Side-chain swaps in a nanobody designed against GrlR

The target was GrlR, a negative regulator of the type III secretion system, from an unclassified Bosea.

Target sequence: MSVQAGTYRASFMTPLGAGTGVIVIQEGKARGGDSAMMYVGTYEEDDSSISAILTVTRHSNTPGIQSVFGVDNITAQFRGQVNGSLIELRGSSPQAPGIEMRATLTRLAD

Starting nanobody, numbered sequentially rather than by an antibody scheme: QVQLQESGGGLVQPGGSLRLSCAASGTIIKYSFMGWYRQAPGKERELVASIEFDGFTNYAESVEGRFTISRDNVKNTLYLQMNSLKPEDTAMYYCRDIWTDSWGQGTQVTVSS

Predicted structure:
Amino acid sequence: MSVQAGTYRASFMTPLGAGTGVIVIQEGKARGGDSAMMYVGTYEEDDSSISAILTVTRHSNTPGIQSVFGVDNITAQFRGQVNGSLIELRGSSPQAPGIEMRATLTRLAD
Amino acid sequence: QVQLQESGGGLVQPGGSLRLSCAASGTIIKYSFMGWYRQAPGKERELVASIEFDGFTNYAESVEGRFTISRDNVKNTLYLQMNSLKPEDTAMYYCRDIWTDSWGQGTQVTVSS
């Protein structure tokens, strides 16, 4: 099952914390953000598998908001599966070694 | 170590209702991403409903409007209220902590006249 283009709710968690954001996925490109961070990257799919590379950079100094990777301005790699209405992902970053992120994307709109 | 124990399954007539419960330990469901999945014989396991740490819910189209996921954060228990049950809802129902990828053993729901 291939991933549908659209606007997704992103939910993510590491041992350092959890957060949510919005990400638009279309034609191998991903763009999104939350109250503090911007996400820019690409993805590839193969059957029900998906892989992605995102850069995550701070766009605002929102009080009390810390990166769930513990470091700003990172590159993160994600792998996962499309499972019905959810895309389930695991992510890591060389800038935050030893920290694994669990993330899910839920399609909200076209 | 996360442990999930489902209960509340059984035999019910079409149009009936059941409430499934999932008692959790080793995780705090208020701060987790929890879901109910089901597997009918000969079919793949599918997501039925999920609830995120911030209360955002998601439902499979086949159950939307009929099923309600909820939680009791004091009892650390996840629920699935299933109304207007149909024979196609017959399946083994599983509780899952999505963040830890932990599964319960399942509880059988059978909808038959």

Every structure and effect described here came from a computer prediction of the interface, not from measurement.

Trial 1 was Trp99Tyr, in CDR3 of the nanobody, where the tryptophan lay against the target's Phe12, Met13, Arg102 and Ala103. When this swap was introduced into the starting design, which served as the baseline, predicted binding declined. The variant could not be placed reliably on the target and was dropped. Perhaps tyrosine's hydroxyl was poorly accommodated on this partly nonpolar patch.

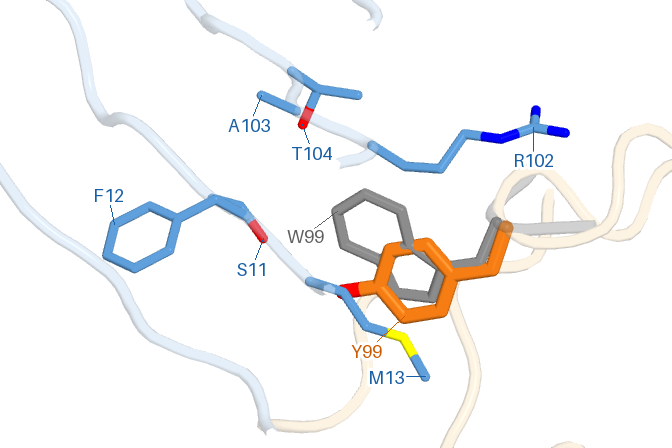
Trp99Tyr, with the old side chain in gray, the new one in orange, and target residues including Phe12, Met13 and Arg102 in blue. The close-ups each come from a single predicted structure, whose polar contacts are dashed; the description keeps to bonds found in a majority of the models.

Trial 2 was Glu52Tyr/Phe56Gln, in CDR2. Glu52 formed a salt bridge with the target's Arg9 and a hydrogen bond with its Ser11, while Phe56 rested against the same arginine. The computed verdict was a loss, and the baseline stood. No dependable binding arrangement emerged. Taking both a negative charge and an aromatic neighbor from the arginine was a plausible cause, although neither swap could be blamed alone.

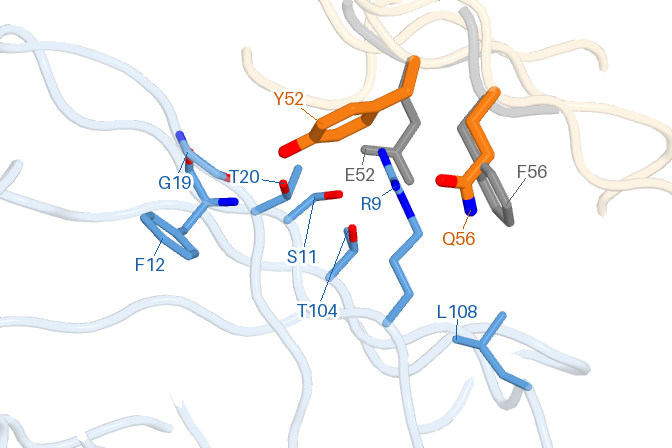
Glu52Tyr/Phe56Gln, with the variant laid onto the earlier design's pose, near target Arg9, Ser11 and Leu108.

Trial 3 was Tyr31Ile, in CDR1, where the tyrosine only grazed the target's Met13. The swap could be thought of as an upgrade to predicted binding, and it entered the baseline. Ile31 made no persistent contact with the target in this model, so the contacts did not explain the gain.

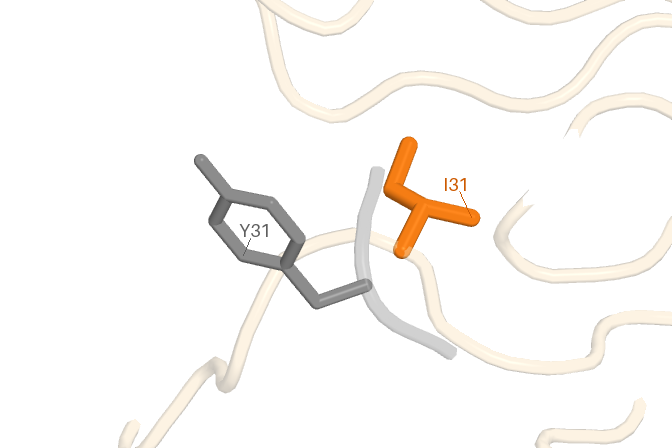
Tyr31Ile, with the old binder laid onto the new pose and no target residue close enough to be drawn.

Trial 4 was Phe53Leu/Ile98Val. Phe53 in CDR2 covered Ala18, Gly19 and Thr20 on a target strand, and Ile98 in CDR3 brushed the target's Glu88 and Arg102. On this prediction, the pair would make binding weaker, so it was set aside. The variant's placement was uncertain. Small strand residues leave a flat surface that may suit a ring better than a branched leucine, but the effect of Phe53Leu was not isolated.

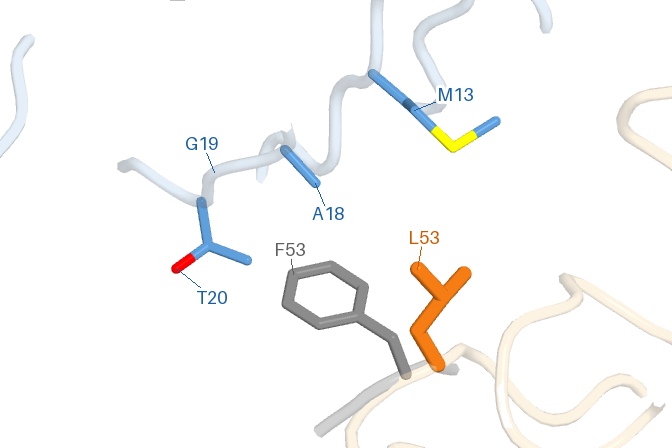
Phe53Leu beside target Met13, Ala18, Gly19 and Thr20.

Trial 5 was Phe33Glu/Asp54Ser. Phe33 in CDR1 sat against the target's Thr104, and Asp54 in CDR2 made a salt bridge with its Arg9. For modelled binding, the combination was strongly unfavorable, and it was discarded. No trustworthy complex was obtained. Putting a charge where a nonpolar ring had packed could carry a high cost in lost hydration, and the serine may have added to the damage.

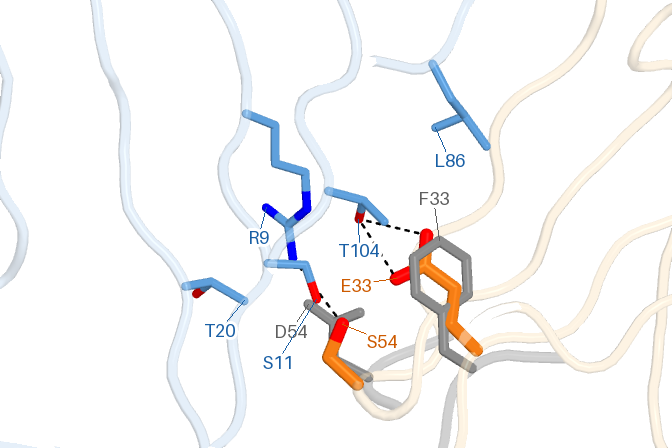
Phe33Glu/Asp54Ser with target Arg9, Ser11, Thr20, Leu86 and Thr104.

Trial 6 was Glu52Tyr/Phe56Tyr/Arg96Met. In the baseline, Glu52 bonded to the target's Arg9 and Ser11, Phe56 leaned on its Arg9, Thr106 and Leu108, and Arg96 in CDR3 formed a salt bridge with its Glu88. The variant was predicted to be a far worse binder than the baseline and was not kept. Its position on the target was unresolved. Neutral side chains could not reproduce the charge pairing of Glu52 and Arg96, which offered a likely but unproven explanation.

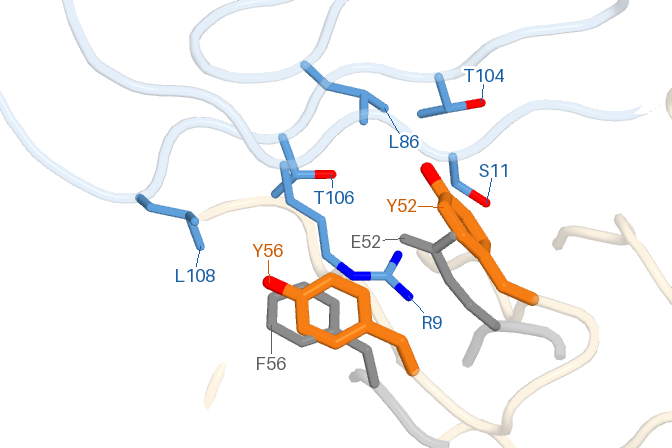
Glu52Tyr/Phe56Tyr among target residues including Arg9, Ser11, Thr106 and Leu108.

Trial 7 was Glu52Asp/Ile98Val/Trp99Phe. Glu52 held the target's Arg9 and Ser11, and Ile98 just reached its Glu88 and Arg102. Trp99 lay across target Ser11, Phe12, Met13 and Arg102, with a backbone hydrogen bond to that arginine. When these swaps were introduced, predicted binding improved, and all three were carried forward.

Asp52 kept the salt bridge and hydrogen bond and also pressed against target Arg9, while Val98 settled against target Glu88. Phe99 retained the backbone bond and contacted the target's Met13, Arg102 and Ala103, and the binder's Phe33 gained contact with target Leu86. Each swap shrank a side chain while preserving its character, which may have allowed a closer fit, though none could take sole credit.

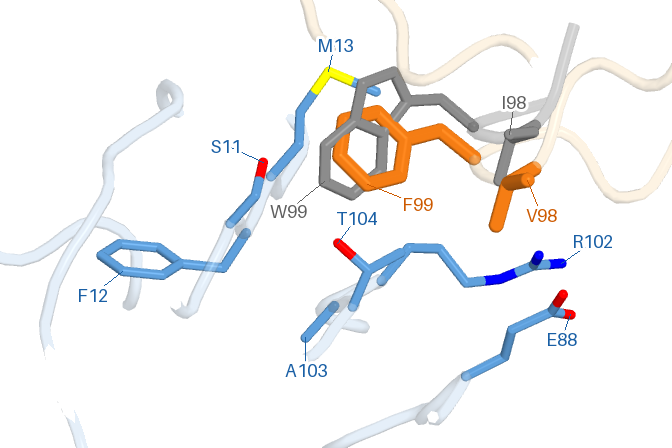
Ile98Val/Trp99Phe with target residues including Met13, Glu88, Arg102 and Ala103.

Trial 8 was Asp54Ser alone, replacing an aspartate that was salt-bridged to the target's Arg9. The computed verdict was a large loss, so Asp54 stayed. Ser54 offered the arginine a hydrogen bond instead. The binder's Phe53 gained contact with target Met13, but Asp52 no longer packed against target Arg9, nor Val98 against target Glu88. The lost charge was a tempting explanation, but one substitution could not establish that the position needed it.

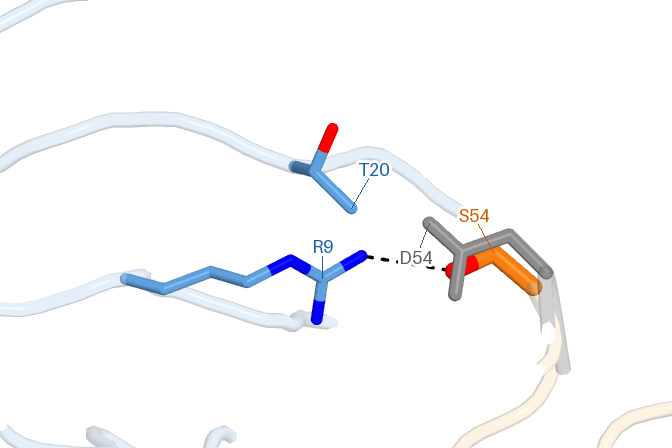
Asp54Ser beside target Arg9 and Thr20.

Trial 9 was Ile29Phe/Thr100Ile. Ile29 in CDR1 had no lasting contact with the target, and Thr100 in CDR3 skimmed its Arg102. The pair amounted to an upgrade in expected binding and joined the baseline. The new side chains were no more engaged than the old ones. However, the binder's Phe33 now reached target Ser11, and Phe99 reached target Ser11 and Thr104, suggesting an indirect effect on how the loops sat.

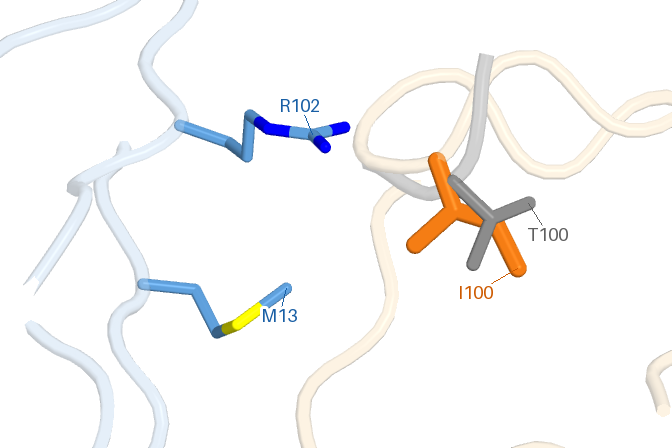
Thr100Ile beside target Met13 and Arg102.

Trial 10 was Asp52Asn/Phe99Val. Asp52 engaged the target's Arg9 and Ser11, and Phe99 spanned its strand segments from Ser11 to Met13 and from Arg102 to Thr104. On this prediction, the swaps would make binding much weaker, and they were dropped. The variant had no reliable docking position. Asparagine has aspartate's shape without its charge, and valine lacks the reach of a ring, so either or both could have been responsible.

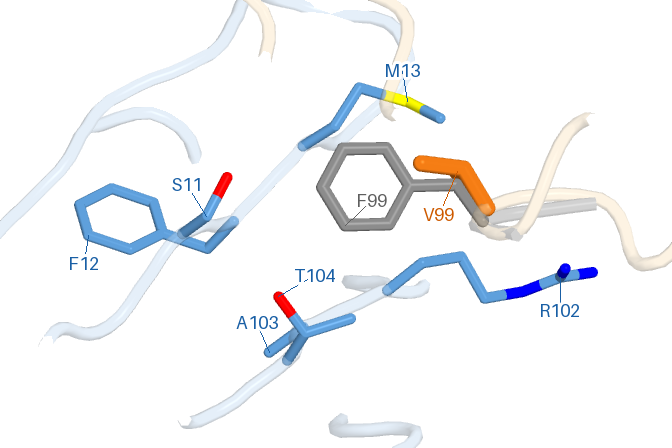
Phe99Val, with the variant laid onto the earlier design's pose, near target Ser11 to Met13 and Arg102 to Thr104.

Trial 11 was Phe99Trp/Ile100Arg. Phe99 covered that same patch, while Ile100 made only glancing contact with the target's Arg102. For modelled binding, the combination was favorable, and it became the baseline. Trp99 lay on target Ser11, Phe12, Met13 and Arg102, kept the backbone bond, and added a hydrogen bond to target Thr104. Arg100 rested on target Met13, while the binder's Ile31 lost a contact it had acquired with target Ala18. Tryptophan's ring NH can donate a hydrogen bond and arginine's long stem can pack against methionine, so either swap might have helped.

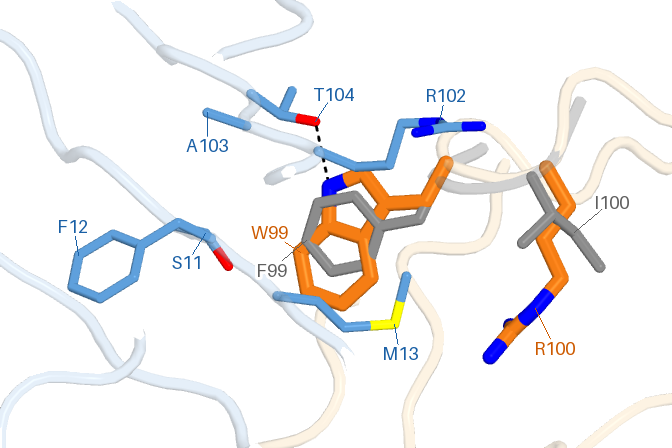
Phe99Trp/Ile100Arg with target residues including Met13, Arg102 and Thr104.

Trial 12 was Asp54Tyr, again at the aspartate paired with the target's Arg9. The variant was predicted to be about as good a binder as the baseline, which was retained. Tyr54 leaned on target Thr20, the binder's Asn58 gained a hydrogen bond to target Ser85, and Asp52 shifted its packing from target Arg9 to Ser11. The salt bridge at position 54 thus appeared replaceable. Tyrosine may have compensated through packing that the small serine could not supply.

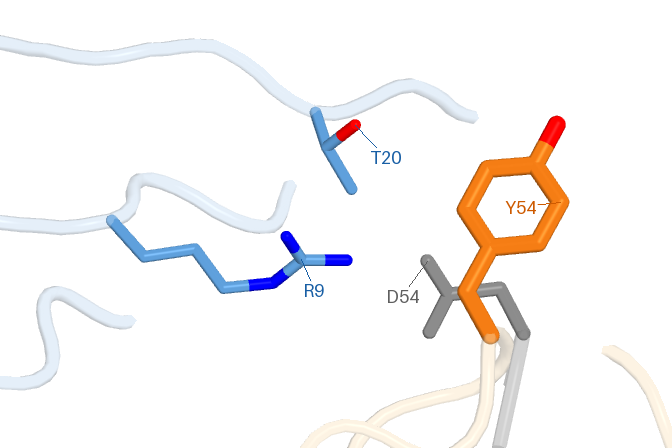
Asp54Tyr beside target Arg9 and Thr20.

Trial 13 was Phe33Ser, at a ring that by now touched the target's Ser11, Leu86 and Thr104. When it was introduced into the baseline, predicted binding declined sharply, and Phe33 was kept. Ser33 scarcely reached target Thr104, and Trp99 lost its hydrogen bond to that residue. New contacts from the binder's Tyr37, Phe56 and Asn58 to target Glu88, Thr106 and Ser85, respectively, did not make up the difference. This single swap showed that position 33 mattered, probably because its ring filled space between the two proteins.

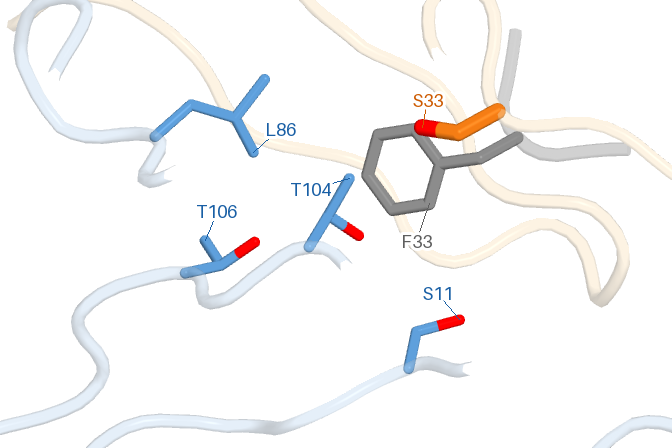
Phe33Ser with target Ser11, Leu86, Thr104 and Thr106.

Trial 14 was Asp52Pro/Arg96Pro, at residues salt-bridged to the target's Arg9 and Glu88, respectively. The computed verdict was a heavy loss, leaving the baseline unchanged. No credible arrangement of the complex was found. Proline removes the charge, restricts the backbone and lacks an amide hydrogen, so lost pairing could not be distinguished from distortion of the nanobody.

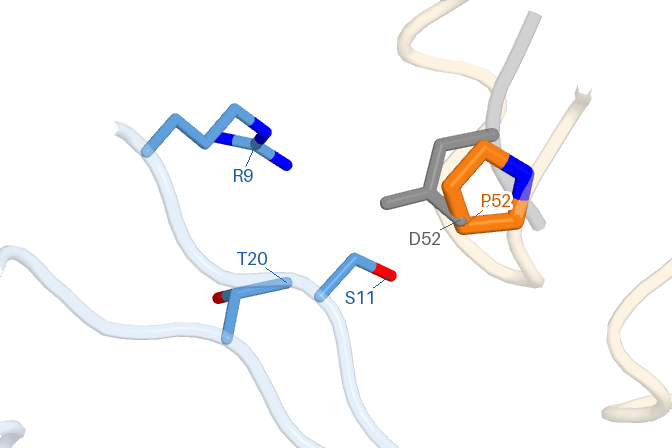
Asp52Pro with target Arg9, Ser11 and Thr20.

Trial 15 was Phe56Gly, at the CDR2 ring lying against the target's Arg9. It proved a roughly neutral swap for predicted binding and was not adopted. Gly56 hardly met the arginine, which also lost its packing with Asp52 and its salt bridge with Asp54. Meanwhile, Phe33 gained contact with target Thr106, and Asn58 hydrogen-bonded to target Ser85. These gains may have offset the losses, and the ring at position 56 seemed dispensable.

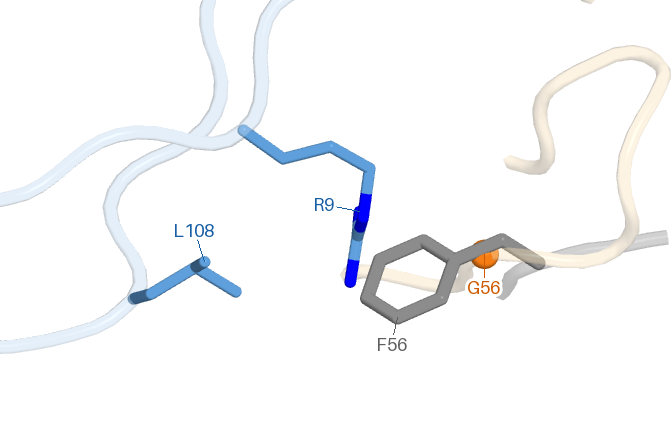
Phe56Gly beside target Arg9 and Leu108.

Trial 16 was Ile28Asp/Trp99Phe. Ile28 in CDR1 made no consistent target contact, while Trp99 occupied the patch around target Met13 and hydrogen-bonded to target Thr104. On this prediction, the pair would leave binding little different, and the baseline stood. Asp28 was likewise unengaged. Phe99 kept the backbone bond and, in place of the hydrogen bond to the threonine, packed against target Ala103 and Thr104. Either ring seemed to serve, hinting that Arg100 had mattered in trial 11, although the accompanying Ile28Asp left this uncertain.

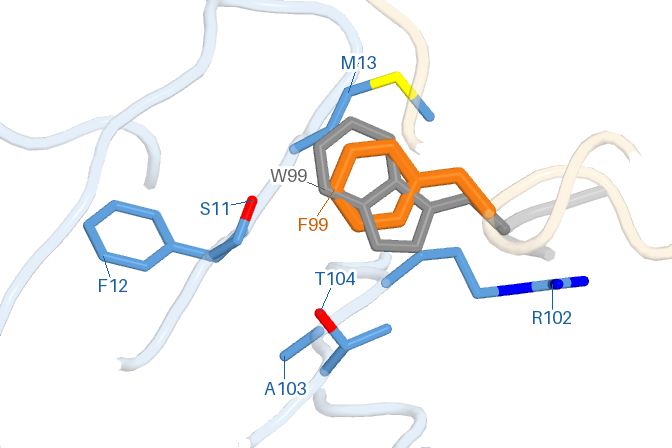
Trp99Phe with target Ser11 to Met13 and Arg102 to Thr104.

Trial 17 was Phe33Leu/Asp52Arg. Phe33 nestled among the target's Ser11, Leu86 and Thr104, and Asp52 bonded to its Arg9 and Ser11. For modelled binding, the combination was highly unfavorable, and it was discarded. The variant could not be positioned with confidence. A long, positive side chain facing target Arg9 would be expected to repel and crowd it, and leucine's share of the loss remained unknown.

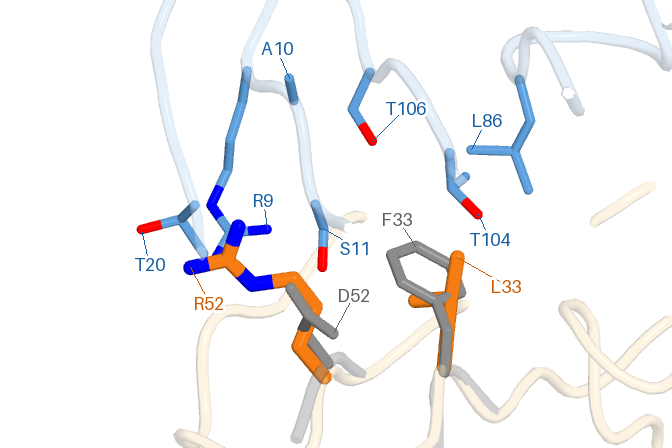
Phe33Leu/Asp52Arg, with the variant laid onto the earlier design's pose, near target Arg9, Ser11, Leu86 and Thr104.

Trial 18 was Asn58Ile/Val98Leu. Asn58 in CDR2 contacted the target's Thr106, and Val98 its Glu88. The variant was predicted to bind about as well as the baseline and was not carried forward. Ile58 preserved the threonine contact, Leu98 only brushed target Leu86, Glu88 and Thr104, and Phe33 lost contact with target Leu86. Both positions appeared tolerant, unless opposing effects had cancelled.

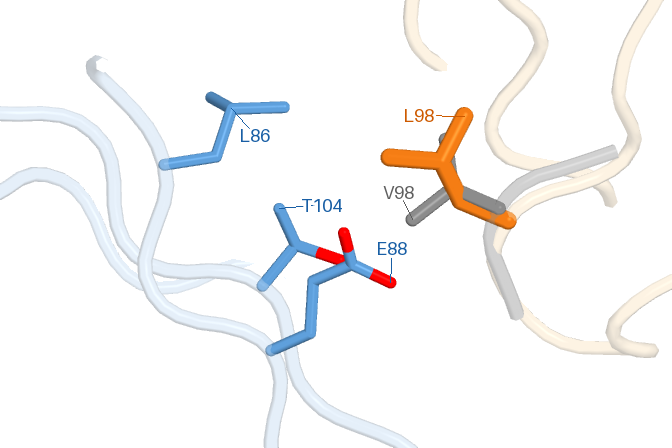
Val98Leu with target Leu86, Glu88 and Thr104.

The best design overall was the one from trial 11, which was predicted to bind far better than the start and had a confidently modelled interface. It carried Ile29Phe/Tyr31Ile/Glu52Asp/Ile98Val/Thr100Arg, with position 99 restored to tryptophan.

Final sequence: QVQLQESGGGLVQPGGSLRLSCAASGTIFKISFMGWYRQAPGKERELVASIDFDGFTNYAESVEGRFTISRDNVKNTLYLQMNSLKPEDTAMYYCRDVWRDSWGQGTQVTVSS

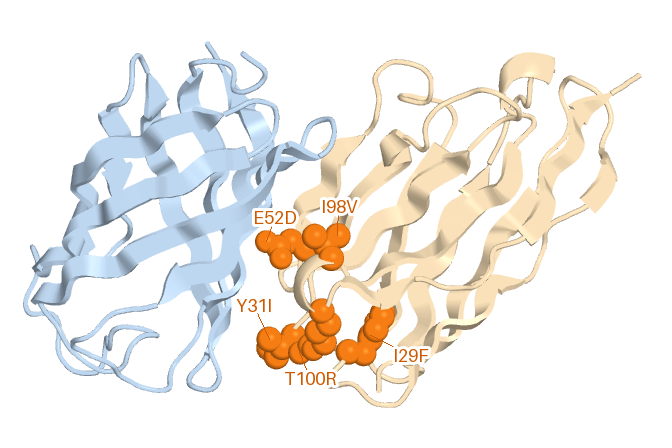
The whole final complex, with the target in pale blue, the binder in pale orange, and side chains that differ from the start as orange spheres.

Taken together, the predictions favored a binder that laid aromatic rings on the target's strands and met their exposed charges with opposite ones. The clearest case was Phe33, against target Ser11, Leu86 and Thr104. Tryptophan or phenylalanine at position 99 suited the patch around target Met13 and Arg102. The favored designs also kept Phe53 over target Ala18 to Thr20, an acid at position 52 (aspartate in the best design) facing target Arg9 and Ser11, and Arg96 opposite target Glu88, although the evidence for these came only from combined swaps.

Elsewhere the predictions allowed more freedom. Binder position 54 accepted aspartate or tyrosine, position 56 accepted glycine, and positions 58 and 98 seemed adaptable. Isoleucine was preferred to tyrosine at position 31, while Phe29 and Arg100 each arrived as part of a favorable pair. The predictions argued against serine at position 33 or 54 and tyrosine at position 99, and against every combination tried that removed the charge at position 52 or 96, or the ring at position 33, 53 or 99.